Designing a minibinder against 3-ketoacyl-ACP reductase

The site on this alphaproteobacterial 3-ketoacyl-ACP reductase poses a mixed chemical problem. A β-strand offers backbone groups that need hydrogen-bond partners, while the neighbouring helices present greasy side chains interspersed with charges. A binder has to cover the nonpolar surface without stranding the polar groups.

Target sequence: MDLQLTGKKALVTGSTRGIGLAIAERLALEGADVAICARSGDAVEDAVKALESKGGKAWGRSVDVKDPAALRSWVESAAAALGGVDILVANASALSFGLSIEAFQSAFDVDLIHTVTAVEAVIPHL

Starting binder, 64 residues: HNGIYRNVIYPGEGVLNVVSPNASEEYARRLLEALREALGDRAEVRVRRAPPDVAEIIARSLSQ

Computed backbone of the complex, before any changes:
Amino acid sequence: MDLQLTGKKALVTGSTRGIGLAIAERLALEGADVAICARSGDAVEDAVKALESKGGKAWGRSVDVKDPAALRSWVESAAAALGGVDILVANASALSFGLSIEAFQSAFDVDLIHTVTAVEAVIPHL
Amino acid sequence: HNGIYRNVIYPGEGVLNVVSPNASEEYARRLLEALREALGDRAEVRVRRAPPDVAEIIARSLSQ
């Protein structure tokens, strides 16, 4: 199916390995320009090269998404690099919900804080 | 349990759309509440579990 994302600008957090990278690569294959982040600068560099081979513009920075100021700064820089934002994928999230209510609430809060921070930063650029 | 949640956020139809395709109904409700509390009047938020175009991107990506 052709999703017609040519010219769309996508930001993907936690996107240099695993499921996050697969998402970023698929968006690029569908024609989107993609901005990525992860903690490792080397992983970001490798992922940007892989994404550039898919046809769209790719851009990335090393970011600790658990640091709200750094995450917000990354959103601003990514929007500038791509020339706007159409899609945000908040993927850098808690790894599991435990079997207890406390573990579930803790994982939800981590996932939520990262998502809310990225959304707040991206709204001016949508 | 993996607990992997992906949230796809994009503007449209006067609202901020949030697609959370693997979310339980409770997670989606709590996410909507948290976003409304955080954003206030800055945006009207709608959380959906499966809009076709965006959900298909997420679903196809996750199946690889």
């Amino acid at each position: 199916m052709d999703l017609q994302l040519t010219g769309k600008k996508a930001l993907v957090t936690g996107s240099t390995r695993g499921i996050g990278l697969a998402i970023a690569e698929r968006l690029a294959l569908e024609g989107a320009d993609v901005a990525i982040c992860a903690r490792s600068g080397d992983a970001v560099e490798d992922a940007v090269k892989a994404l550039e081979s898919k046809g769209g513009k790719a851009w990335g920075r090393s970011v600790d998404v658990k640091d709200p100021a750094a995450l917000r700064s990354w959103v601003e820089s990514a929007a500038a690099a791509l020339g706007g934002v159409d899609i945000l994928v908040a993927n850098a999230s808690a790894l599991s919900f435990g079997l207890s209510i406390e573990a579930f609430q803790s994982a939800f809060d981590v996932d939520l804080i990262h998502t809310v921070t990225a959304v707040e930063a991206v709204i001016p650029h949508l | 349990h993996n607990g992997i949640y992906r949230n796809v956020i994009y503007p449209g139809e006067g609202v901020l759309n949030v697609v959370s395709p693997n979310a339980s109904e409770e997670y989606a409700r709590r996410l909507l509440e948290a976003l409304r509390e955080a954003l206030g009047d800055r945006a009207e938020v709608r959380v959906r579990r499966a809009p076709p175009d965006v959900a298909e991107i997420i679903a196809r990506s996750l199946s690889q």

All structures and binding outcomes here come from computer prediction, and none is an experimental measurement.

In the starting model, binder Asn7 and Ile9, in the first strand, form backbone hydrogen bonds with target Ala90 and Leu88. The binder's first helix lies along the target surface from Phe108 to Ile123, and its second helix reaches target Leu3 and Ile19. Every replacement is in the binder, and each mutant is made from and compared with the running best, initially this design.

Problem 1. How does a mutant fare with valine in place of His1, Leu16 and Leu62, and tryptophan in place of Tyr5? Solution. It ranks lower and is set aside. Previously, loop residue Tyr5 lay against target Asp111, Leu16 in the second strand against target Ile123, and Leu62 in the second helix against target Ile19, while His1 only grazed target Leu95. The mutant has no reliable bound arrangement. Shortening the leucines may sacrifice nonpolar packing, but the replacements cannot be judged separately.

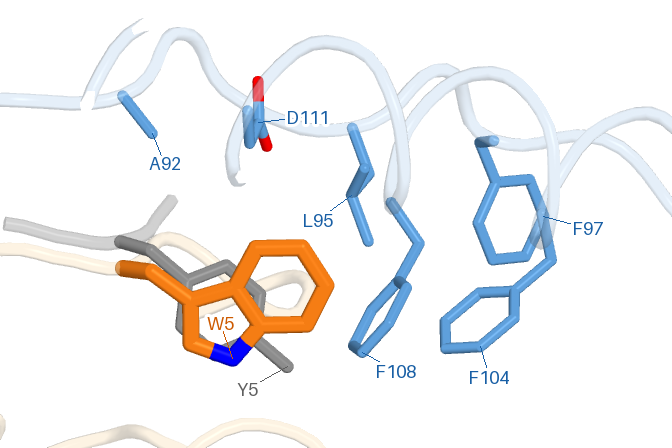
Tryptophan in place of binder Tyr5 near target Phe97, Phe108 and Asp111, with the old side chain gray, the new one orange and target residues blue. The close-ups each come from a single predicted structure, whose polar contacts are dashed; only those that persist from model to model count as bonds in the text.

Problem 2. What follows from valine in place of Ile9, in the first strand? Solution. Computed binding is essentially unchanged, and Ile9 stays. Valine keeps the backbone hydrogen bond to target Leu88 and the packing against Leu88 and Val119. Both side chains are β-branched and suit a strand, so isoleucine's extra carbon appears dispensable.

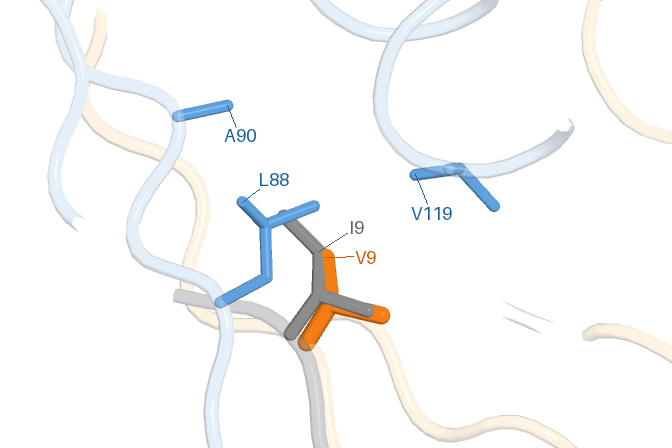
Valine in place of binder Ile9, with target Leu88, Ala90 and Val119.

Problem 3. A mutant has proline in place of Tyr5, valine in place of Ala38, leucine in place of Ile58 and asparagine in place of Ser63. How does it rank? Solution. It ranks higher and becomes the running best. In the second helix, Leu58 packs against target Leu3, Leu27 and Ile87, where isoleucine had no lasting contact. In the first helix, Val38 rests on target Val116 and Glu120, which alanine only brushed. Pro5 gives up tyrosine's contact with target Asp111, and loop position 63 stays clear of the target. The binder also shifts, bringing its Leu62 against target Lys8. Added nonpolar burial may help, though no single replacement can take the credit.

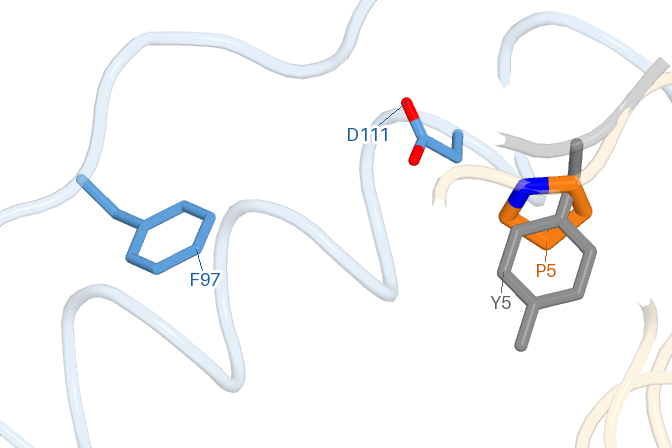
Proline in place of binder Tyr5, with target Phe97 and Asp111.

Problem 4. Does alanine in place of Glu56, in the second helix, matter? Solution. The mutant ranks about level and is not kept. Neither side chain touches the target consistently, so this charge seems to contribute little. Binder Leu58 and Leu62 lose contact with target Leu3 and Leu5, respectively, at no evident cost.

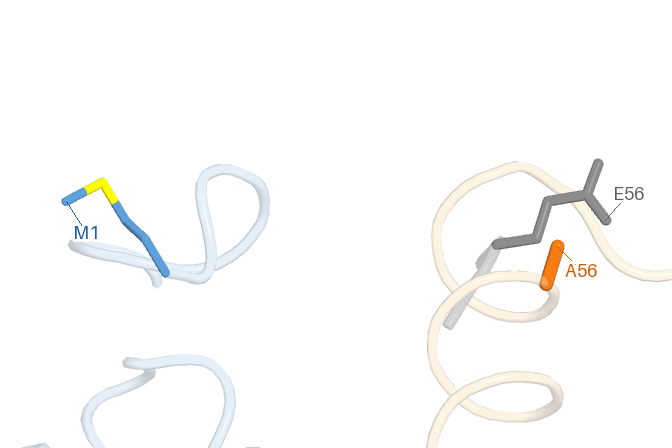
Alanine in place of binder Glu56, with target Met1.

Problem 5. What does tryptophan in place of Ile9 do? Solution. Computed binding goes down sharply, and Ile9 stays. Isoleucine sat against target Leu88 and Val119 while its backbone paired with the target strand; with tryptophan, no dependable complex is predicted. Since valine is tolerated, the likely explanation is that the bulky indole cannot fit without prising the strands apart.

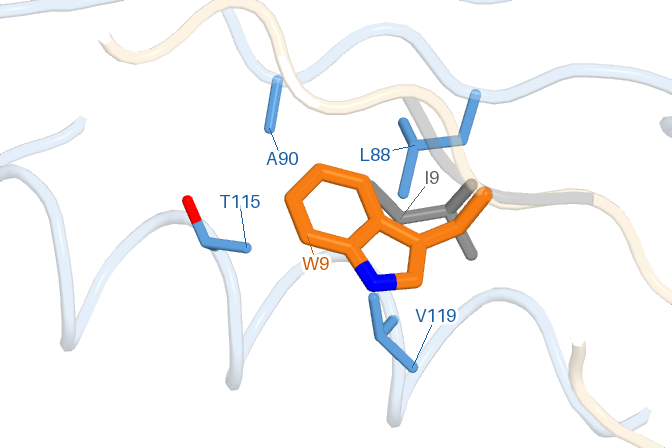
Tryptophan in place of binder Ile9, with target Leu88, Ala90, Thr115 and Val119.

Problem 6. What is the result of valine in place of Ile4, glycine in place of Tyr10, lysine in place of Arg30 and phenylalanine in place of Leu62? Solution. The mutant is a far poorer predicted binder and is dropped. Its placement is uncertain, so only the old contacts offer clues. Arg30, in the first helix, formed a salt bridge with target Asp109 and lay on Phe108 and Leu112. Binder Leu62 met target Leu5 and Lys8, Tyr10 skimmed target Asp86 and Ile87, and Ile4 had no regular partner. Glycine could loosen the first strand or phenylalanine could crowd its neighbours, but the cause is unresolved.

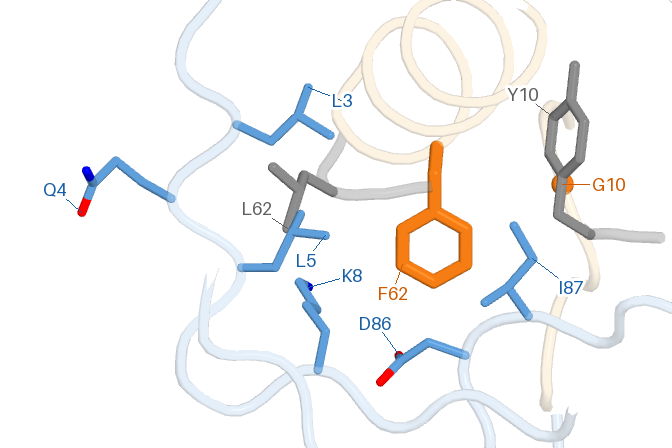
Phenylalanine in place of binder Leu62 and glycine in place of Tyr10, overlaid on the earlier design's pose, with target Leu5, Lys8, Asp86 and Ile87.

Problem 7. How does the first helix respond to isoleucine in place of Tyr27 and leucine in place of Arg30? Solution. The modelled interface deteriorates severely, and neither is kept. Binder Tyr27 covered target Phe108, Asp111 and Leu112, and Arg30 paired with target Asp109; the mutant finds no convincing position. Aliphatic side chains can neither hydrogen-bond with aspartate nor balance its charge, so this patch may need polar groups, though the two losses are not separated.

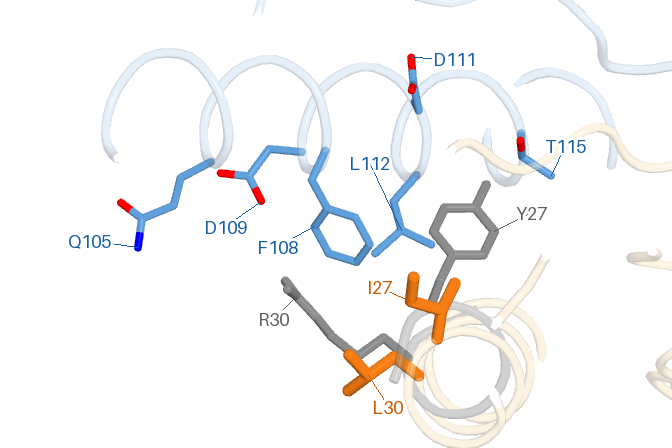
Isoleucine in place of binder Tyr27 and leucine in place of Arg30, with target Phe108, Asp109, Asp111 and Leu112.

Problem 8. What happens with tryptophan in place of Arg6, in the first strand? Solution. Computed binding goes up, and Trp6 is carried forward. In the running best, arginine packed only on target Asn91. Tryptophan retains that contact and extends to target Ile19 and Ile23, while binder Val54 also meets Ile23. A broad aromatic ring probably covers these isoleucines better than a flexible, charged chain can.

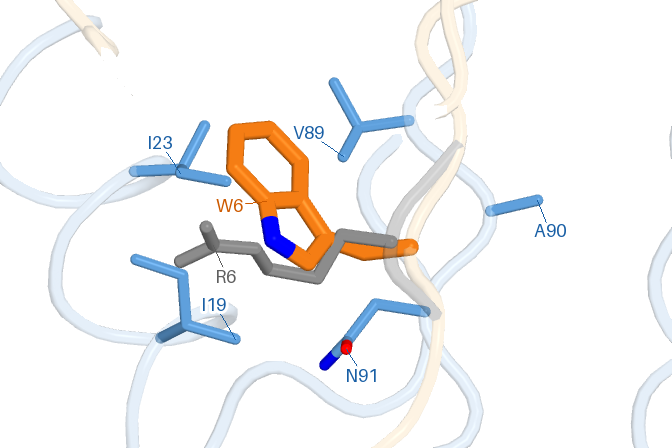
Tryptophan in place of binder Arg6, with target Ile19, Ile23 and Asn91.

Problem 9. Where does a mutant rank with proline in place of Asn2 and alanine in place of Val38? Solution. It ranks higher, and both replacements are kept. Neither residue at loop position 2 holds on to the target, and Ala38 keeps target Glu120 but loses Val116. Elsewhere, binder Leu62 gains a backbone hydrogen bond to target Lys8. Proline might stiffen the loop, but contacts at the replaced positions do not explain the gain.

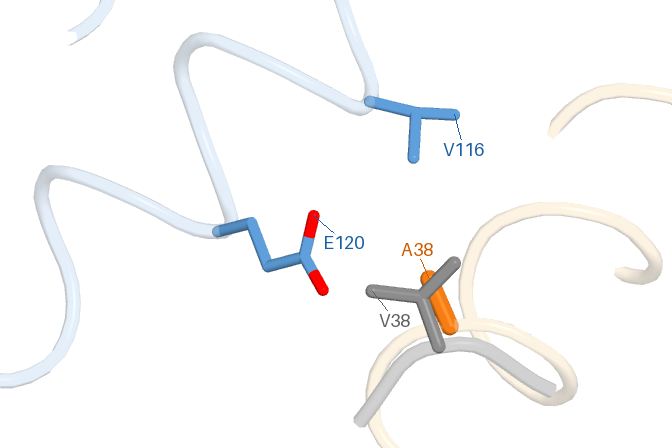
Alanine in place of binder Val38, with target Val116 and Glu120.

Problem 10. What comes of isoleucine in place of Leu31 and tyrosine in place of Leu39, both in the first helix? Solution. The pair is predicted to impair binding greatly and is discarded. Leu31 rested on target Leu112 and Thr115, and Leu39 on target Glu120 and Ile123; the mutant cannot be placed with confidence. Isoleucine branches nearer the backbone and tyrosine is larger, so either could upset the fit between helices.

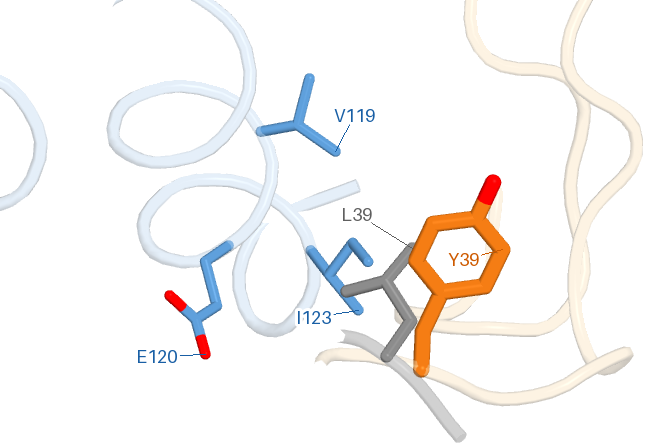
Tyrosine in place of binder Leu39, overlaid on the earlier design's pose, with target Val119, Glu120 and Ile123.

Problem 11. What is the effect of serine in place of Ala55, in the second helix? Solution. Predicted binding holds steady, and Ala55 stays. Alanine only brushed target Met1, Leu3 and Arg26, whereas serine hydrogen-bonds to Arg26. Meanwhile, binder Tyr27 loses its packing on target Asp111. The new bond may merely replace one with water, yielding little net benefit.

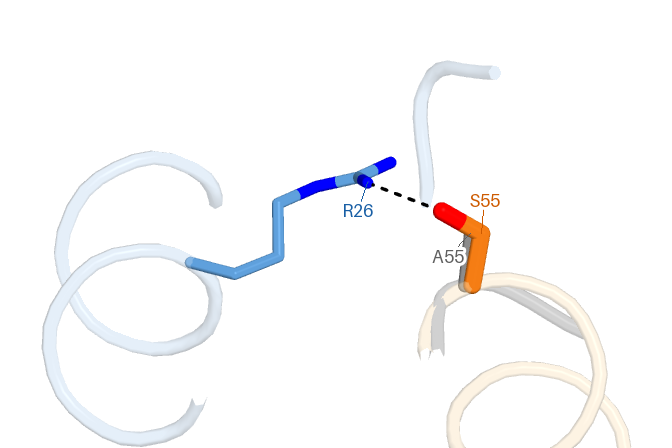
Serine in place of binder Ala55, with target Arg26.

Problem 12. How does alanine in place of Ser61, in the second helix, compare? Solution. This mutant is a better predicted binder and becomes the running best. Serine packed against target Ile87, which alanine scarcely reaches, so added contact is not the explanation. Alanine may stabilize the helix or avoid holding a hydroxyl against a nonpolar side chain.

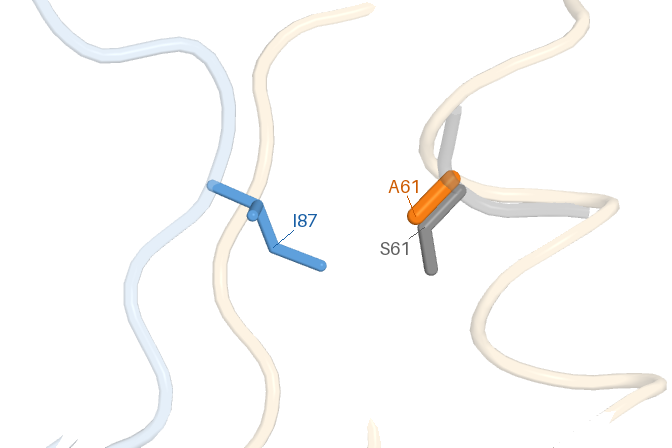
Alanine in place of binder Ser61, with target Ile87.

Problem 13. In this later background, what does valine in place of Ile9 do? Solution. The ranking hardly moves, and Ile9 remains. The backbone bond to target Leu88 and the packing on Leu88 and Val119 again survive, supporting the idea that either compact, branched side chain fits.

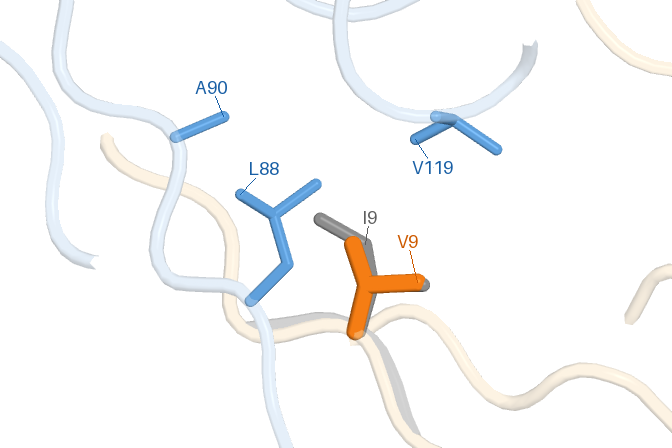
Valine in place of binder Ile9, beside target Leu88, Ala90 and Val119.

Problem 14. What about valine in place of both Ala55 and Leu58? Solution. Computed binding goes down, and the mutant is set aside. Val55 packs on target Met1 and Leu3, which alanine only skimmed. Val58 keeps leucine's contact with target Leu27 and adds Leu3. These extra contacts do not account for the decline; valine's weak preference for helices might.

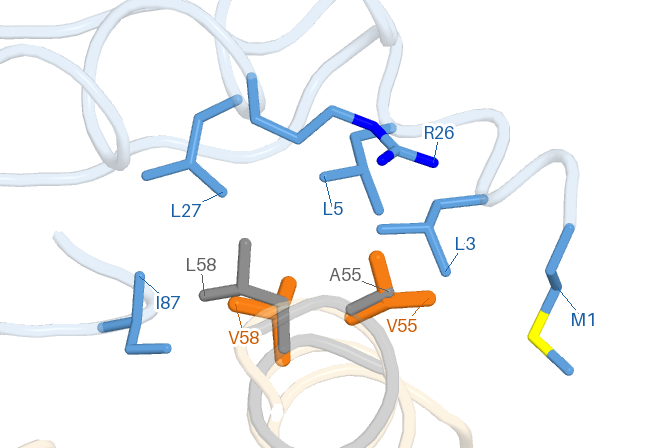
Valine in place of binder Ala55 and Leu58, with target Met1, Leu3, Arg26 and Leu27.

Problem 15. What does valine in place of Ala38 do alone? Solution. It makes no appreciable difference to predicted binding, so Ala38 stays. Valine restores packing on target Val116 alongside Glu120, apparently without benefit. This suggests that the gains in mutants 3 and 9 came from their other replacements.

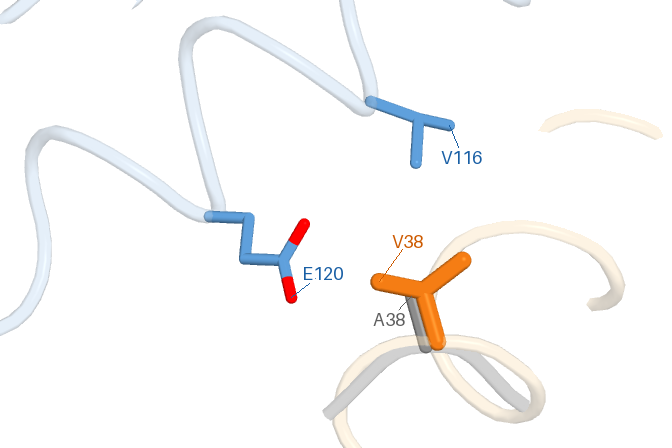
Valine in place of binder Ala38, with target Val116 and Glu120.

Problem 16. And valine in place of Ala55 alone? Solution. The mutant ranks much the same and is not kept. Val55 firms up alanine's glancing contact with target Met1, and binder His1 gains contact with target Phe104. Since this replacement is tolerated, the decline in mutant 14 probably stems from valine at position 58, alone or in combination.

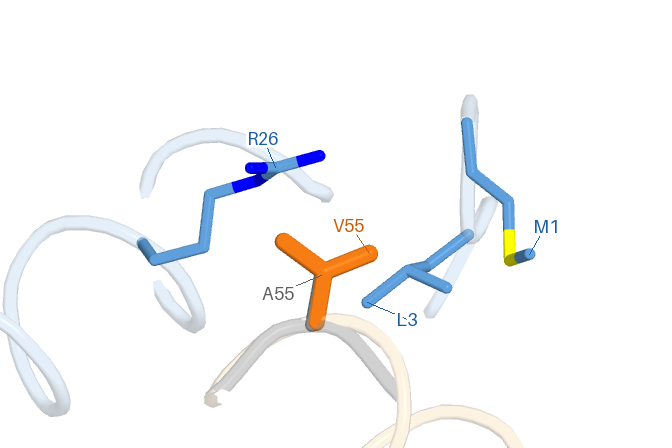
Valine in place of binder Ala55, with target Met1, Leu3 and Arg26.

Problem 17. How does a mutant fare with valine in place of Pro21 and tryptophan in place of Ala59? Solution. The modelled interface improves, and both are carried forward. In the second helix, Trp59 lies against target Met1 and Leu3, which alanine hardly reached. Position 21, in the second strand, stays off the target, and binder Tyr27 loses packing on target Asp111. The indole may bury more nonpolar surface, and valine may regularize the strand, but their shares are unknown.

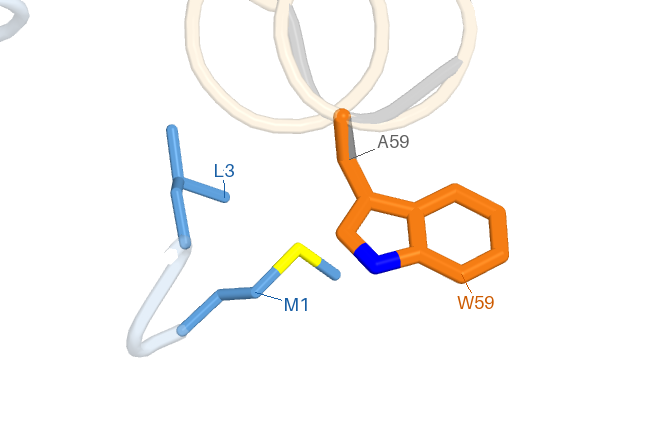
Tryptophan in place of binder Ala59, with target Met1 and Leu3.

Problem 18. What follows from arginine in place of Trp6 and alanine in place of Trp59? Solution. Computed binding goes down steeply, so both tryptophans stay. Arg6 still touches target Ile19 and Asn91 but loses Ile23, and Ala59 only grazes target Leu3. Binder Ile4 also loses target Phe97 and Ala107, and binder Leu58 loses target Leu3. The result agrees with mutant 8 on the value of Trp6 but does not isolate Trp59.

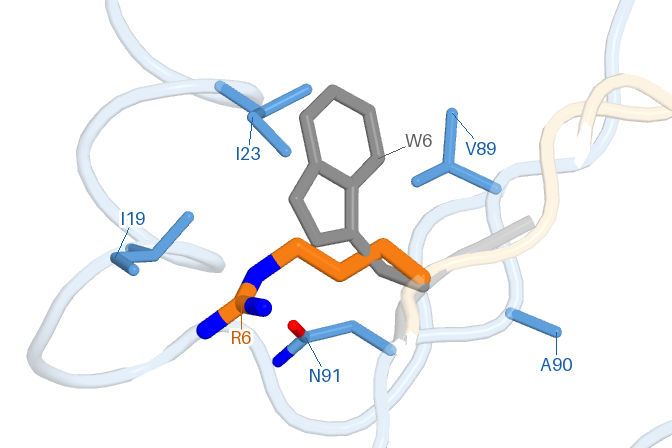
Arginine in place of binder Trp6, with target Ile19, Ile23 and Asn91.

The best design overall is mutant 17, which ranks far above the start and has a confidently predicted interface. It carries the replacements Pro2, Pro5, Trp6, Val21, Leu58, Trp59, Ala61 and Asn63.

Final binder: HPGIPWNVIYPGEGVLNVVSVNASEEYARRLLEALREALGDRAEVRVRRAPPDVAEILWRALNQ

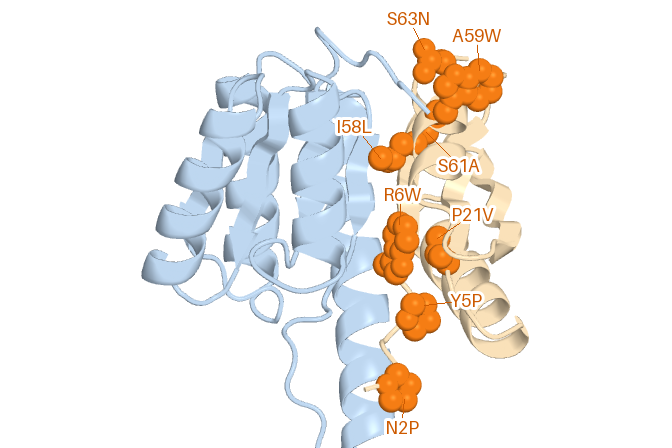
The whole final complex, with the target pale blue, the binder pale orange and side chains that differ from the start as orange spheres.

For this target, the predictions favor a binder strand that pairs with target Leu88 and Ala90 through binder Asn7 and Ile9. Position 9 suits isoleucine or valine, whereas position 6 benefits from a large aromatic ring over target Ile19 and Ile23.

Along the first helix, they favor retaining binder Leu31, Leu35 and Leu39 against the target surface from Thr115 to Ile123. Polar partners meet the target's acids: binder Tyr27 with Asp111, Arg30 with Asp109 and Arg42 with Glu120. In the second helix, the favored design has alanine at 61 and sets Leu58, Trp59 and Leu62 against the patch around target Met1, Leu3, Leu5, Leu27 and Ile87. Most of these preferences rest on modelled contacts or grouped replacements, so they are less certain than those at positions 6, 9 and 61.

The predictions argue against tryptophan at binder position 9, aliphatic residues at both 27 and 30, isoleucine at 31 together with tyrosine at 39, and probably valine at 58. Extra contacts at 38 or 55 bring no computed advantage by themselves.